User: What surface does this nanobody cover on its target, the bacterial enzyme N5-carboxyaminoimidazole ribonucleotide mutase?

Target: MTNSTTDVAIIMGSDSDLPIVEAAFSILDSFDVNYTKNVMSAHRTPHEVMELIKTSENNGCKVFIAAAGMAAHLAGAVAAHSTRPVIGIPIESGGMGGIDSLLSTAMMPPGVPVATVAVGKAGAKNSAILAVQILATSNADLAQKLLDYKSNMRDEVLKKDTALNS

Starting nanobody: QVQLVESGGGLVQAGGSLRLSCVVSGSPFIILRLGWYRQAPGKQRELVAAIRGDRKTEYVDSVKGRFTISKDNAKKTVYLQMNSLKPEDTADYFCNLEDLMNDDIDVWGQGTQVTVSS

The two are predicted to dock like this:
């Protein structure tokens, strides 16, 4: 049957980003969302980034997730060459606590947006949730899973509130 | 609160089969890793099989092709089908639930004994 379609393409600027980006894999796996993962550099492999985008779209990609550190241009490069939504995970590296990658990911010129999440592992997790939210706009099963997820999250906070006052 | 209750263990001859069940009650989370671990006498607990979502499975090499993890979402139950059992599979088998959004949440069942006689 058709097992080559993928809804999410995940691109990281370095294999050293893998420990952070793996949190996104885990979340997507839990929602049974198909994804690809690749290491690409906007500066060192620009042609291969463009080829990857085209191949991903031909294979049904609906959302890109791009992770990079320092002066992070990968998410912007993907956004420039695709009409699919791009979520950017700023990675902390170097000496700036991730401010450099946060700003270079988020501060896109008008017309070429990157949906930027938090720096690091929390951002990786939220990038997966946001990708699922985008897919869920046309997928009722995913929409229901997200409703269940939010309901459970609310209940857990209320349990902690009760425990605090017991 | 989340509880895990295992069943299905017992004594079986080598080459036989068993199906372990783990009923999950009070589950507060949807983004979970569910798994089976085992601990033989005098050994450390080791992963046997795990599942995320409905399709993403992992197995320790020594059980690949013989054991199958699955779940039934309607019954909130995780299964471990154990075929072609060997005496080396003798252990206490534990069900485990891990919250993938909160790394500190890790829940264990009471365990069920599997004994494989030669």
């Amino acid at each position: 049957m058709t097992n080559s379609t993928t809804d999410v393409a995940i691109i990281m600027g370095s294999d050293s980003d893998l420990p952070i980006v793996e949190a996104a894999f885990s979340i997507l796996d839990s929602f049974d969302v198909n994804y690809t993962k690749n290491v690409m550099s906007a500066h060192r492999t620009p042609h291969e980034v463009m080829e990857l985008i085209k191949t991903s779209e031909n294979n049904g990609c609906k959302v890109f997730i791009a992770a990079a550190g320092m002066a992070a241009h990968l998410a912007g490069a993907v956004a420039a060459h695709s009409t699919r939504p791009v979520i950017g995970i700023p990675i902390e590296s170097g000496g700036m606590g991730g401010i450099d990658s946060l700003l270079s990911t988020a501060m896109m010129p008008p017309g070429v947006p990157v949906a930027t999440v938090a720096v690091g592992k929390a951002g990786a997790k939220n990038s997966a949730i946001l990708a699922v939210q985008i897919l869920a706009t046309s997928n009722a099963d995913l929409a229901q899973k997200l409703l269940d997820y939010k309901s459970n999250m609310r209940d857990e906070v209320l349990k902690k509130d009760t425990a605090l006052n017991s | 609160q989340v509880q895990l209750v295992e069943s299905g263990g017992g004594l079986v001859q080598a080459g036989g089969s068993l199906r372990l069940s783990c009923v999950v009650s009070g589950s507060p989370f949807i983004i979970l890793r569910l798994g089976w671990y085992r601990q033989a006498p005098g050994k450390q607990r080791e992963l046997v099989a795990a599942i995320r979502g409905d399709r993403k499975t992992e197995y320790v090499d020594s059980v690949k092709g013989r054991f199958t993890i699955s779940k039934d979402n309607a019954k909130k139950t995780v299964y471990l089908q154990m075929n072609s059992l060997k005496p080396e599979d003798t252990a206490d088998y534990f069900c485990n639930l891990e919250d993938l959004m909160n790394d500190d949440i890790d829940v264990w069942g009471q365990g069920t004994q599997v004994t494989v006689s030669s």

Expert: It covers a mostly helical patch: the target's stretch from S26 to N34, which runs from a helix into a loop, the lysines K121 and K125, and the helix bearing D148, Y149 and N152. Numbering is sequential along each chain, with no antibody scheme. All structures and binding effects here are computed, and only experiments could confirm them.

User: What does M101→F do in the nanobody's CDR3?

Expert: It is predicted to weaken binding. Methionine lies against the target's I27 and K125 and makes a backbone hydrogen bond to K125. The phenylalanine mutant cannot be placed reliably, so its contacts are unknown, and the starting design remains the parent sequence.

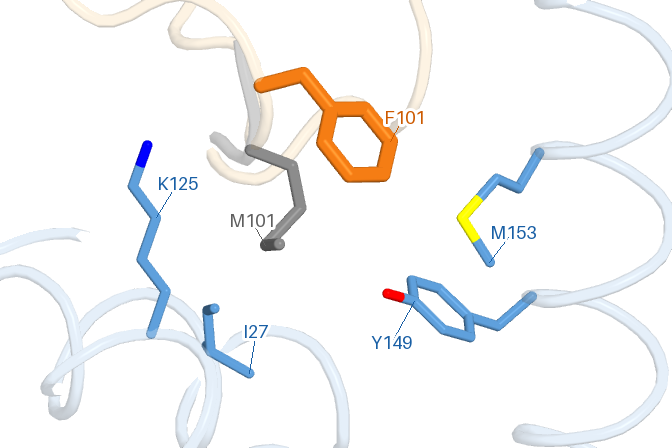
M101→F near the target's I27, K125 and Y149, with the old side chain gray, the new one orange and target residues blue. Throughout, dashed lines are the polar contacts of just the one model drawn; the text goes by what most predictions agree on, which may be fewer bonds.

User: And F29→R in CDR1?

Expert: The modelled interface deteriorates sharply, leaving no dependable binding arrangement. The nanobody's F29 only grazes the target's N152, so direct contacts don't explain the loss. The ring may help shape its own loop.

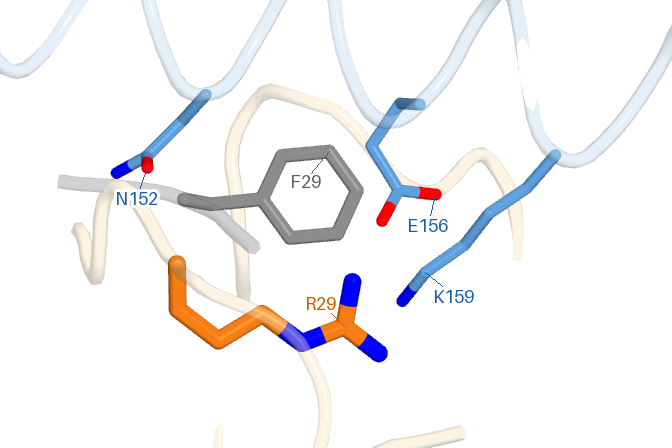
F29→R laid onto the parent's pose, near the target's N152, E156 and K159.

User: How about P28→N, next door?

Expert: This substitution is predicted to strengthen binding. Proline offers only a backbone hydrogen bond to the target's N152. Asparagine rests against N152, hydrogen-bonds to it and makes a backbone hydrogen bond to E156. Its amide can both donate and accept hydrogen bonds, which probably suits this polar stretch of helix. The mutant becomes the parent sequence.

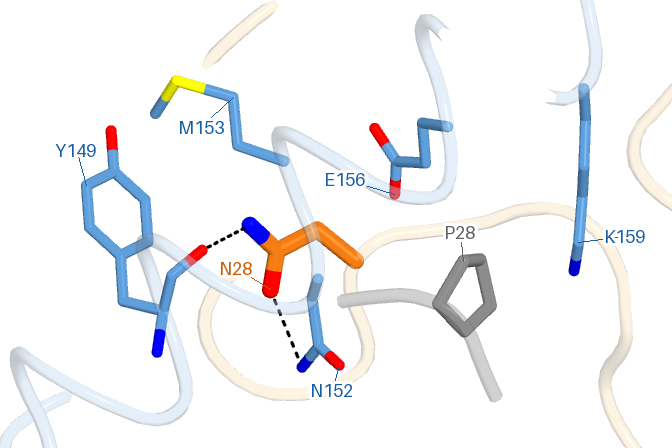
P28→N beside the target's Y149, N152 and E156.

User: What happens with I30→S in CDR1?

Expert: It is computed to be unfavorable. Isoleucine sits against the target's D148 and Y149, whereas serine just brushes D148. The small polar side chain apparently gives up useful nonpolar contact with the tyrosine.

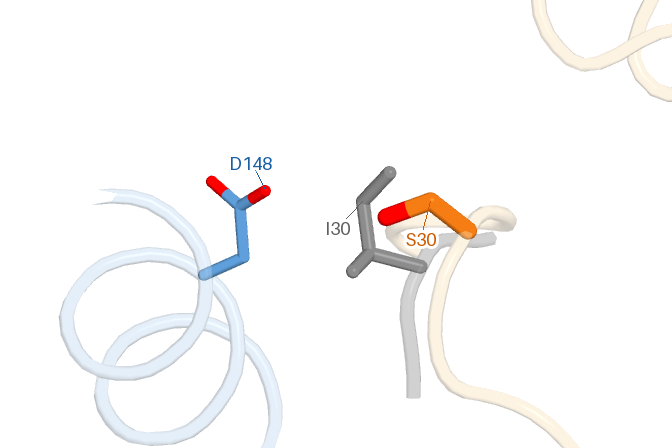
I30→S near the target's D148, with the old binder laid onto the new pose.

User: And the same substitution one position along, I31→S?

Expert: Predicted binding weakens greatly. The nanobody's I31 nestles against the target's F31 and Y149, and with serine the complex has no trustworthy placement. Those aromatic rings likely need a hydrophobic partner.

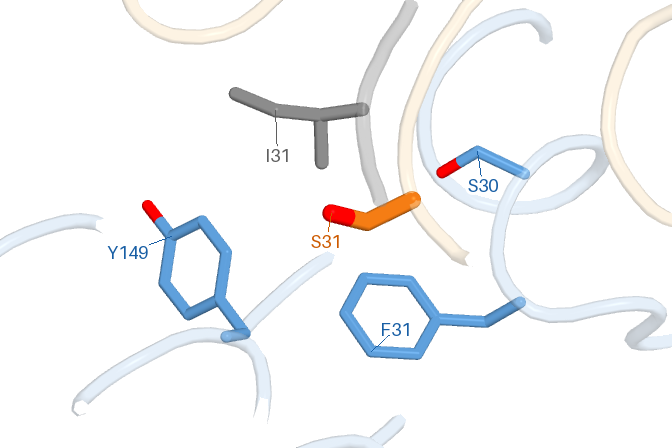
I31→S by the target's S30, F31 and Y149.

User: What about D103→F in CDR3?

Expert: It is computed to be strongly unfavorable. Aspartate forms salt bridges with the target's K121 and K125, which phenylalanine cannot do, and the mutant's position on the target becomes uncertain. Lost charge and added bulk could both contribute.

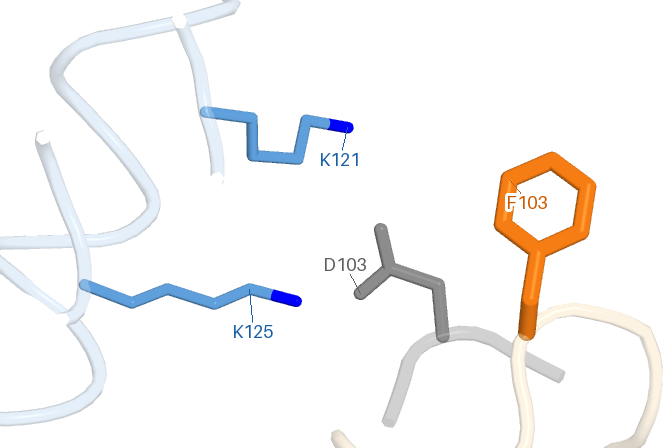
D103→F laid onto the parent's pose, facing the target's K121 and K125.

User: How does G53→Y in CDR2 fare?

Expert: The modelled interface deteriorates severely, with no clear way for the mutant to sit. Glycine makes only glancing contact with the target's D29, S30 and D32, but there may be no room there for a large ring.

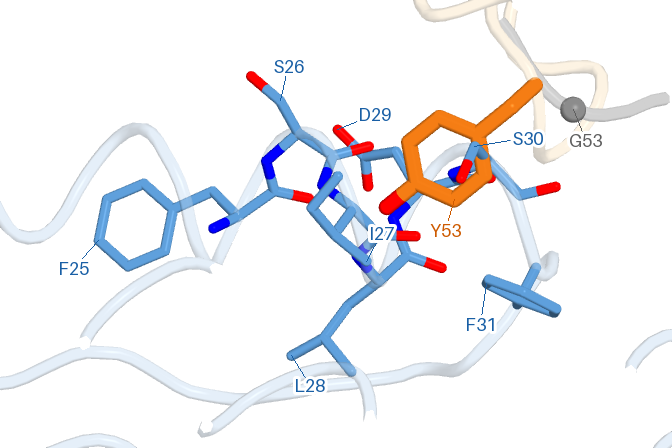
G53→Y laid onto the parent's pose, against the target's stretch from F25 to F31.

User: What about a smaller side chain, G53→A?

Expert: That is also predicted to weaken binding greatly, again without a reliable placement. Alanine adds only a methyl group, so either the fit against the target's D29, S30 and D32 is very close, or the loop needs a backbone shape that glycine adopts most easily.

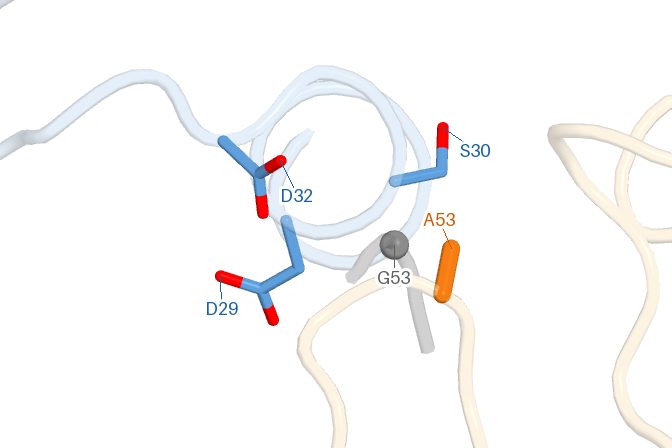
G53→A near the target's D29, S30 and D32.

User: What does G26→E do in CDR1?

Expert: Predicted binding is essentially unchanged. Glycine and glutamate both merely skim the target's E156 and K159, and no salt bridge to the lysine appears. The position seems peripheral, and the parent sequence keeps glycine.

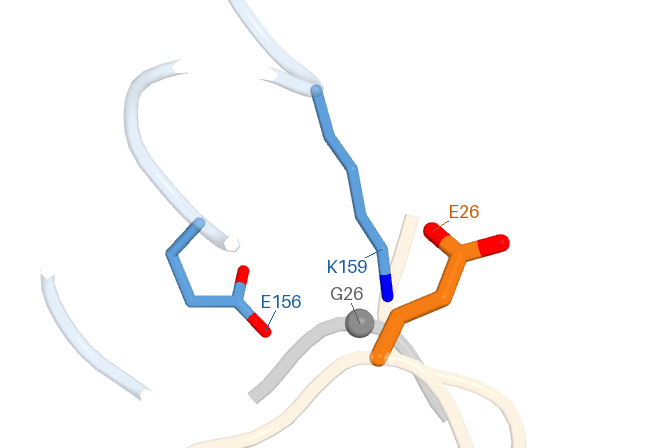
G26→E near the target's E156 and K159.

User: And G53→D, back in CDR2?

Expert: It is computed to be highly unfavorable, and the complex is again poorly defined. Aspartate would bring negative charge toward the target's D29 and D32. But since neutral alanine and tyrosine also fare badly, losing glycine is the likelier common cause.

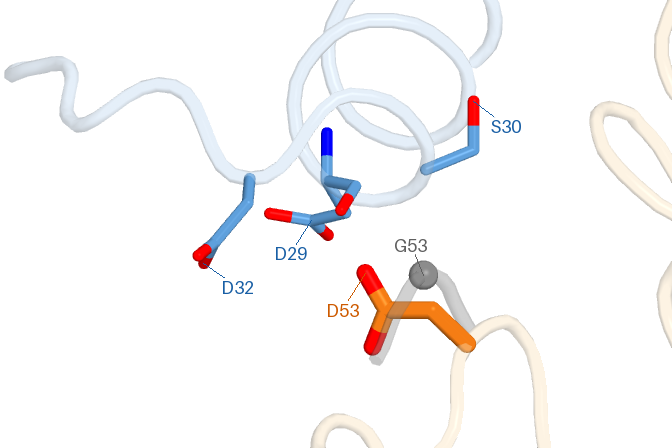
G53→D beside the target's D29, S30 and D32.

User: What comes of D54→S, the neighboring position?

Expert: The modelled interface improves greatly. The nanobody's D54 makes a backbone hydrogen bond to the target's D32, but also holds a like charge close to it. Serine keeps that bond, removes the charge and adds a hydrogen bond of its own to D32. Replacing repulsion with attraction plausibly explains the gain, and S54 joins N28 in the parent sequence.

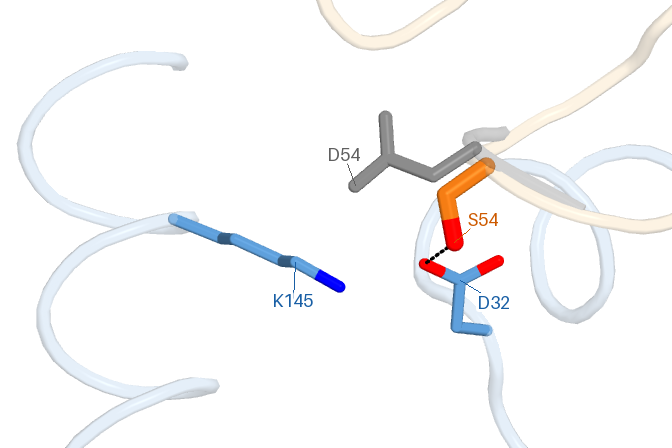
D54→S by the target's D32 and K145.

User: How does D103→A turn out?

Expert: It is predicted to weaken binding. The salt bridges to the target's K121 and K125 disappear, and alanine finds no lasting contact in their place. With both a small and a large neutral side chain faring worse, the negative charge itself seems to matter.

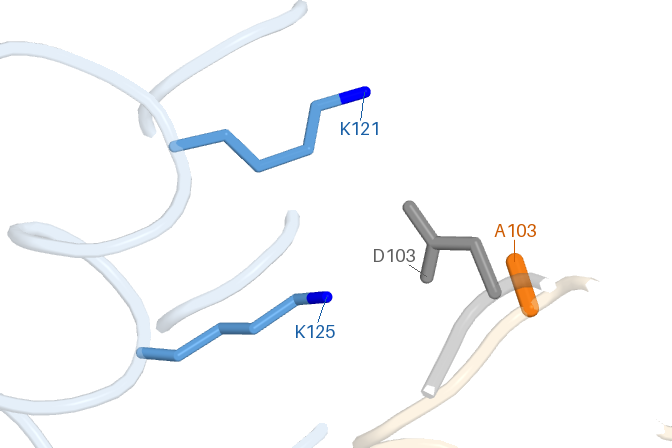
D103→A opposite the target's K121 and K125.

User: What about I31→V in CDR1?

Expert: The computed effect is about neutral. Valine lies against the target's F31 and Y149 as isoleucine does, although the nanobody's M101 loses a contact it has in the parent with the target's I129. Set beside the serine mutant, this suggests that hydrophobic character matters more here than exact length. Isoleucine stays.

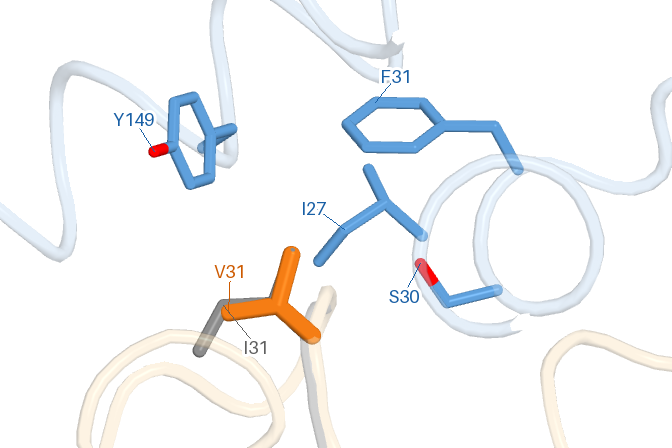
I31→V among the target's I27, S30, F31 and Y149.

User: And R52→I in CDR2?

Expert: It is computed to be favorable. Arginine hydrogen-bonds to the target's S26 and forms a salt bridge with D29. Isoleucine gives up both and fits against the target's D29 and S30, while the nanobody's K56 gains a salt bridge to D29. The lysine seems to take over the charge pairing, leaving position 52 to supply a compact nonpolar contact. I52 is carried into the parent sequence.

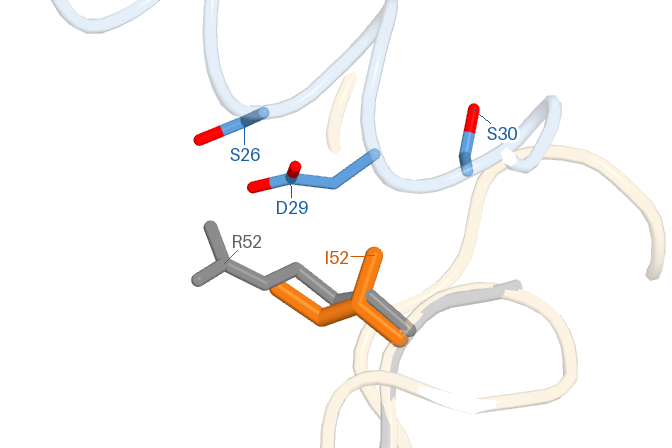
R52→I beside the target's S26, D29 and S30.

User: What happens with R55→S, in the same loop?

Expert: The modelled interface deteriorates. Arginine lies along the target's D32 and hydrogen-bonds to its backbone and to N34, whereas serine retains only a faint contact with D32. It is probably too short to reach those partners.

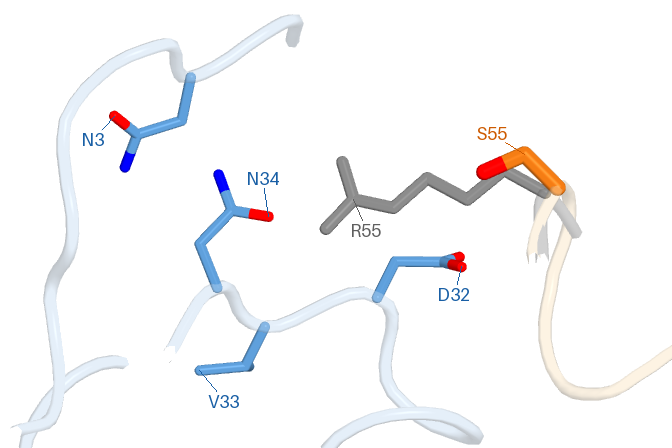
R55→S near the target's D32, V33 and N34.

User: What does G53→A do on the current parent sequence?

Expert: It is still predicted to weaken binding greatly. This time the mutant can be placed, and alanine presses on the target's S30. Elsewhere, the nanobody's N28 loses a hydrogen bond to the backbone of the target's Y149, and M101 loses contact with the target's I129. The methyl group may nudge the whole nanobody, disturbing the other loops.

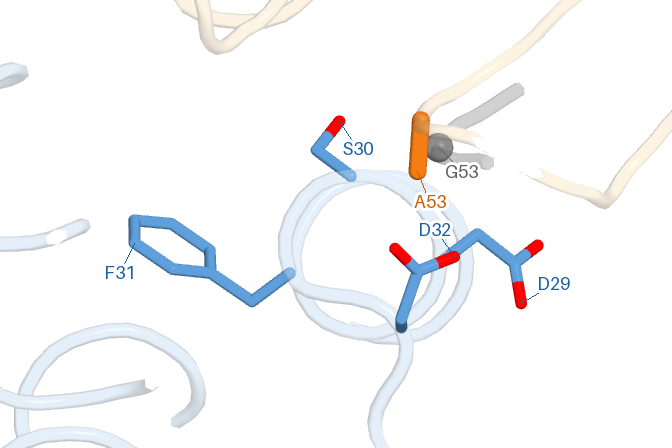
G53→A on the updated parent, near the target's D29, S30, F31 and D32.

User: How about N102→W in CDR3?

Expert: This substitution is computed to be unfavorable. Asparagine grazes the target's K125, and tryptophan only grazes M153 instead. The nanobody's N28 loses its contact with the target's Y149, including the hydrogen bond to that backbone, and trades its hydrogen bond to N152 for a backbone one. The nanobody's I31 gains contact with the target's S30. The large ring appears to shift CDR1 while adding little itself.

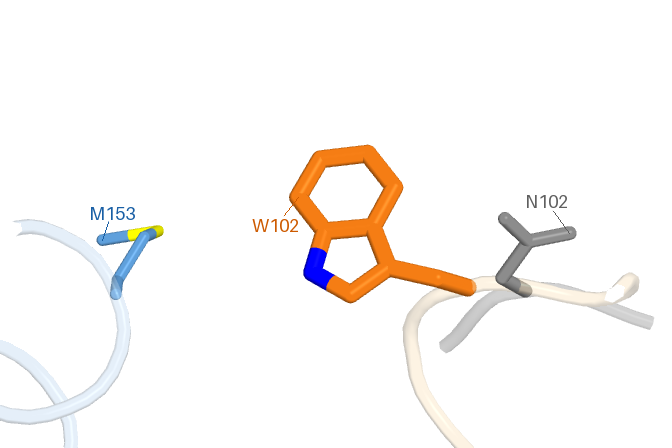
N102→W near the target's M153.

User: And M101→F on this parent sequence?

Expert: Predicted binding weakens again, though now the contacts are defined. Phenylalanine keeps methionine's contacts with the target's I27, K125 and I129, preserves the backbone hydrogen bond to K125, and also reaches Y149. The contacts alone don't explain the decline, but a flexible chain may fit this spot better than a rigid ring.

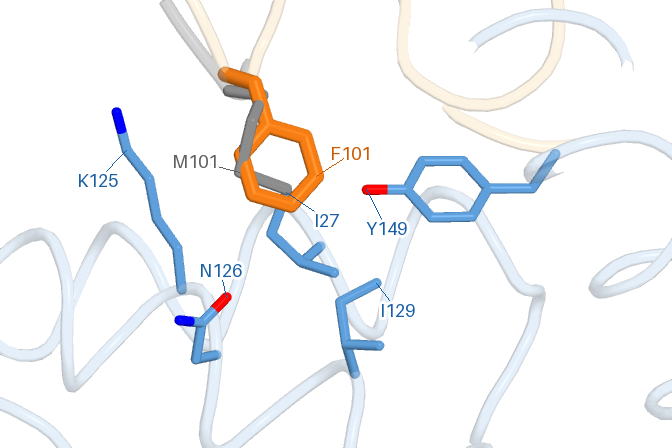
M101→F on the updated parent, among the target's I27, K125, I129 and Y149.

User: Which design comes out best overall?

Expert: The one combining P28→N, R52→I and D54→S. It is predicted to bind far better than the starting nanobody, and its interface is modelled with confidence.

Final nanobody: QVQLVESGGGLVQAGGSLRLSCVVSGSNFIILRLGWYRQAPGKQRELVAAIIGSRKTEYVDSVKGRFTISKDNAKKTVYLQMNSLKPEDTADYFCNLEDLMNDDIDVWGQGTQVTVSS

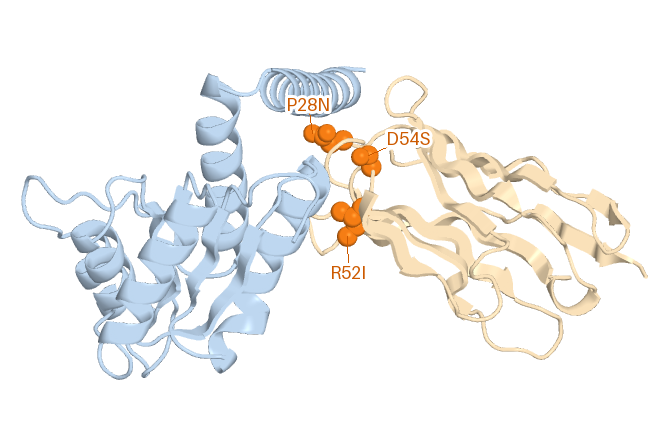
The whole final complex, with the target pale blue, the nanobody pale orange and the side chains that differ from the start as orange spheres.

User: So what does this target want from a binder?

Expert: In CDR1, the predictions favor hydrophobic side chains at 30 and 31 against the target's F31 and Y149, with isoleucine at 30 and isoleucine or valine at 31. They also favor asparagine at 28, hydrogen-bonding to the target's helix around N152, and keeping phenylalanine at 29.

In CDR2, facing the target's acidic D29 and D32, they favor isoleucine at 52 with K56 supplying the salt bridge, glycine at 53, a small neutral hydrogen-bonding serine at 54, and a long arginine at 55 that reaches the target's N34.

In CDR3, they favor flexible methionine at 101 against the target's I27, K125 and I129, and a negative charge at 103 for K121 and K125. The nanobody's L100 rests on the target's S26, but no mutant tests it.

The predictions argue against replacing glycine 53, putting a negative charge beside the target's D32, shrinking 30, 31 or 55 to serine, and adding aromatic bulk at 101, 102 or 103.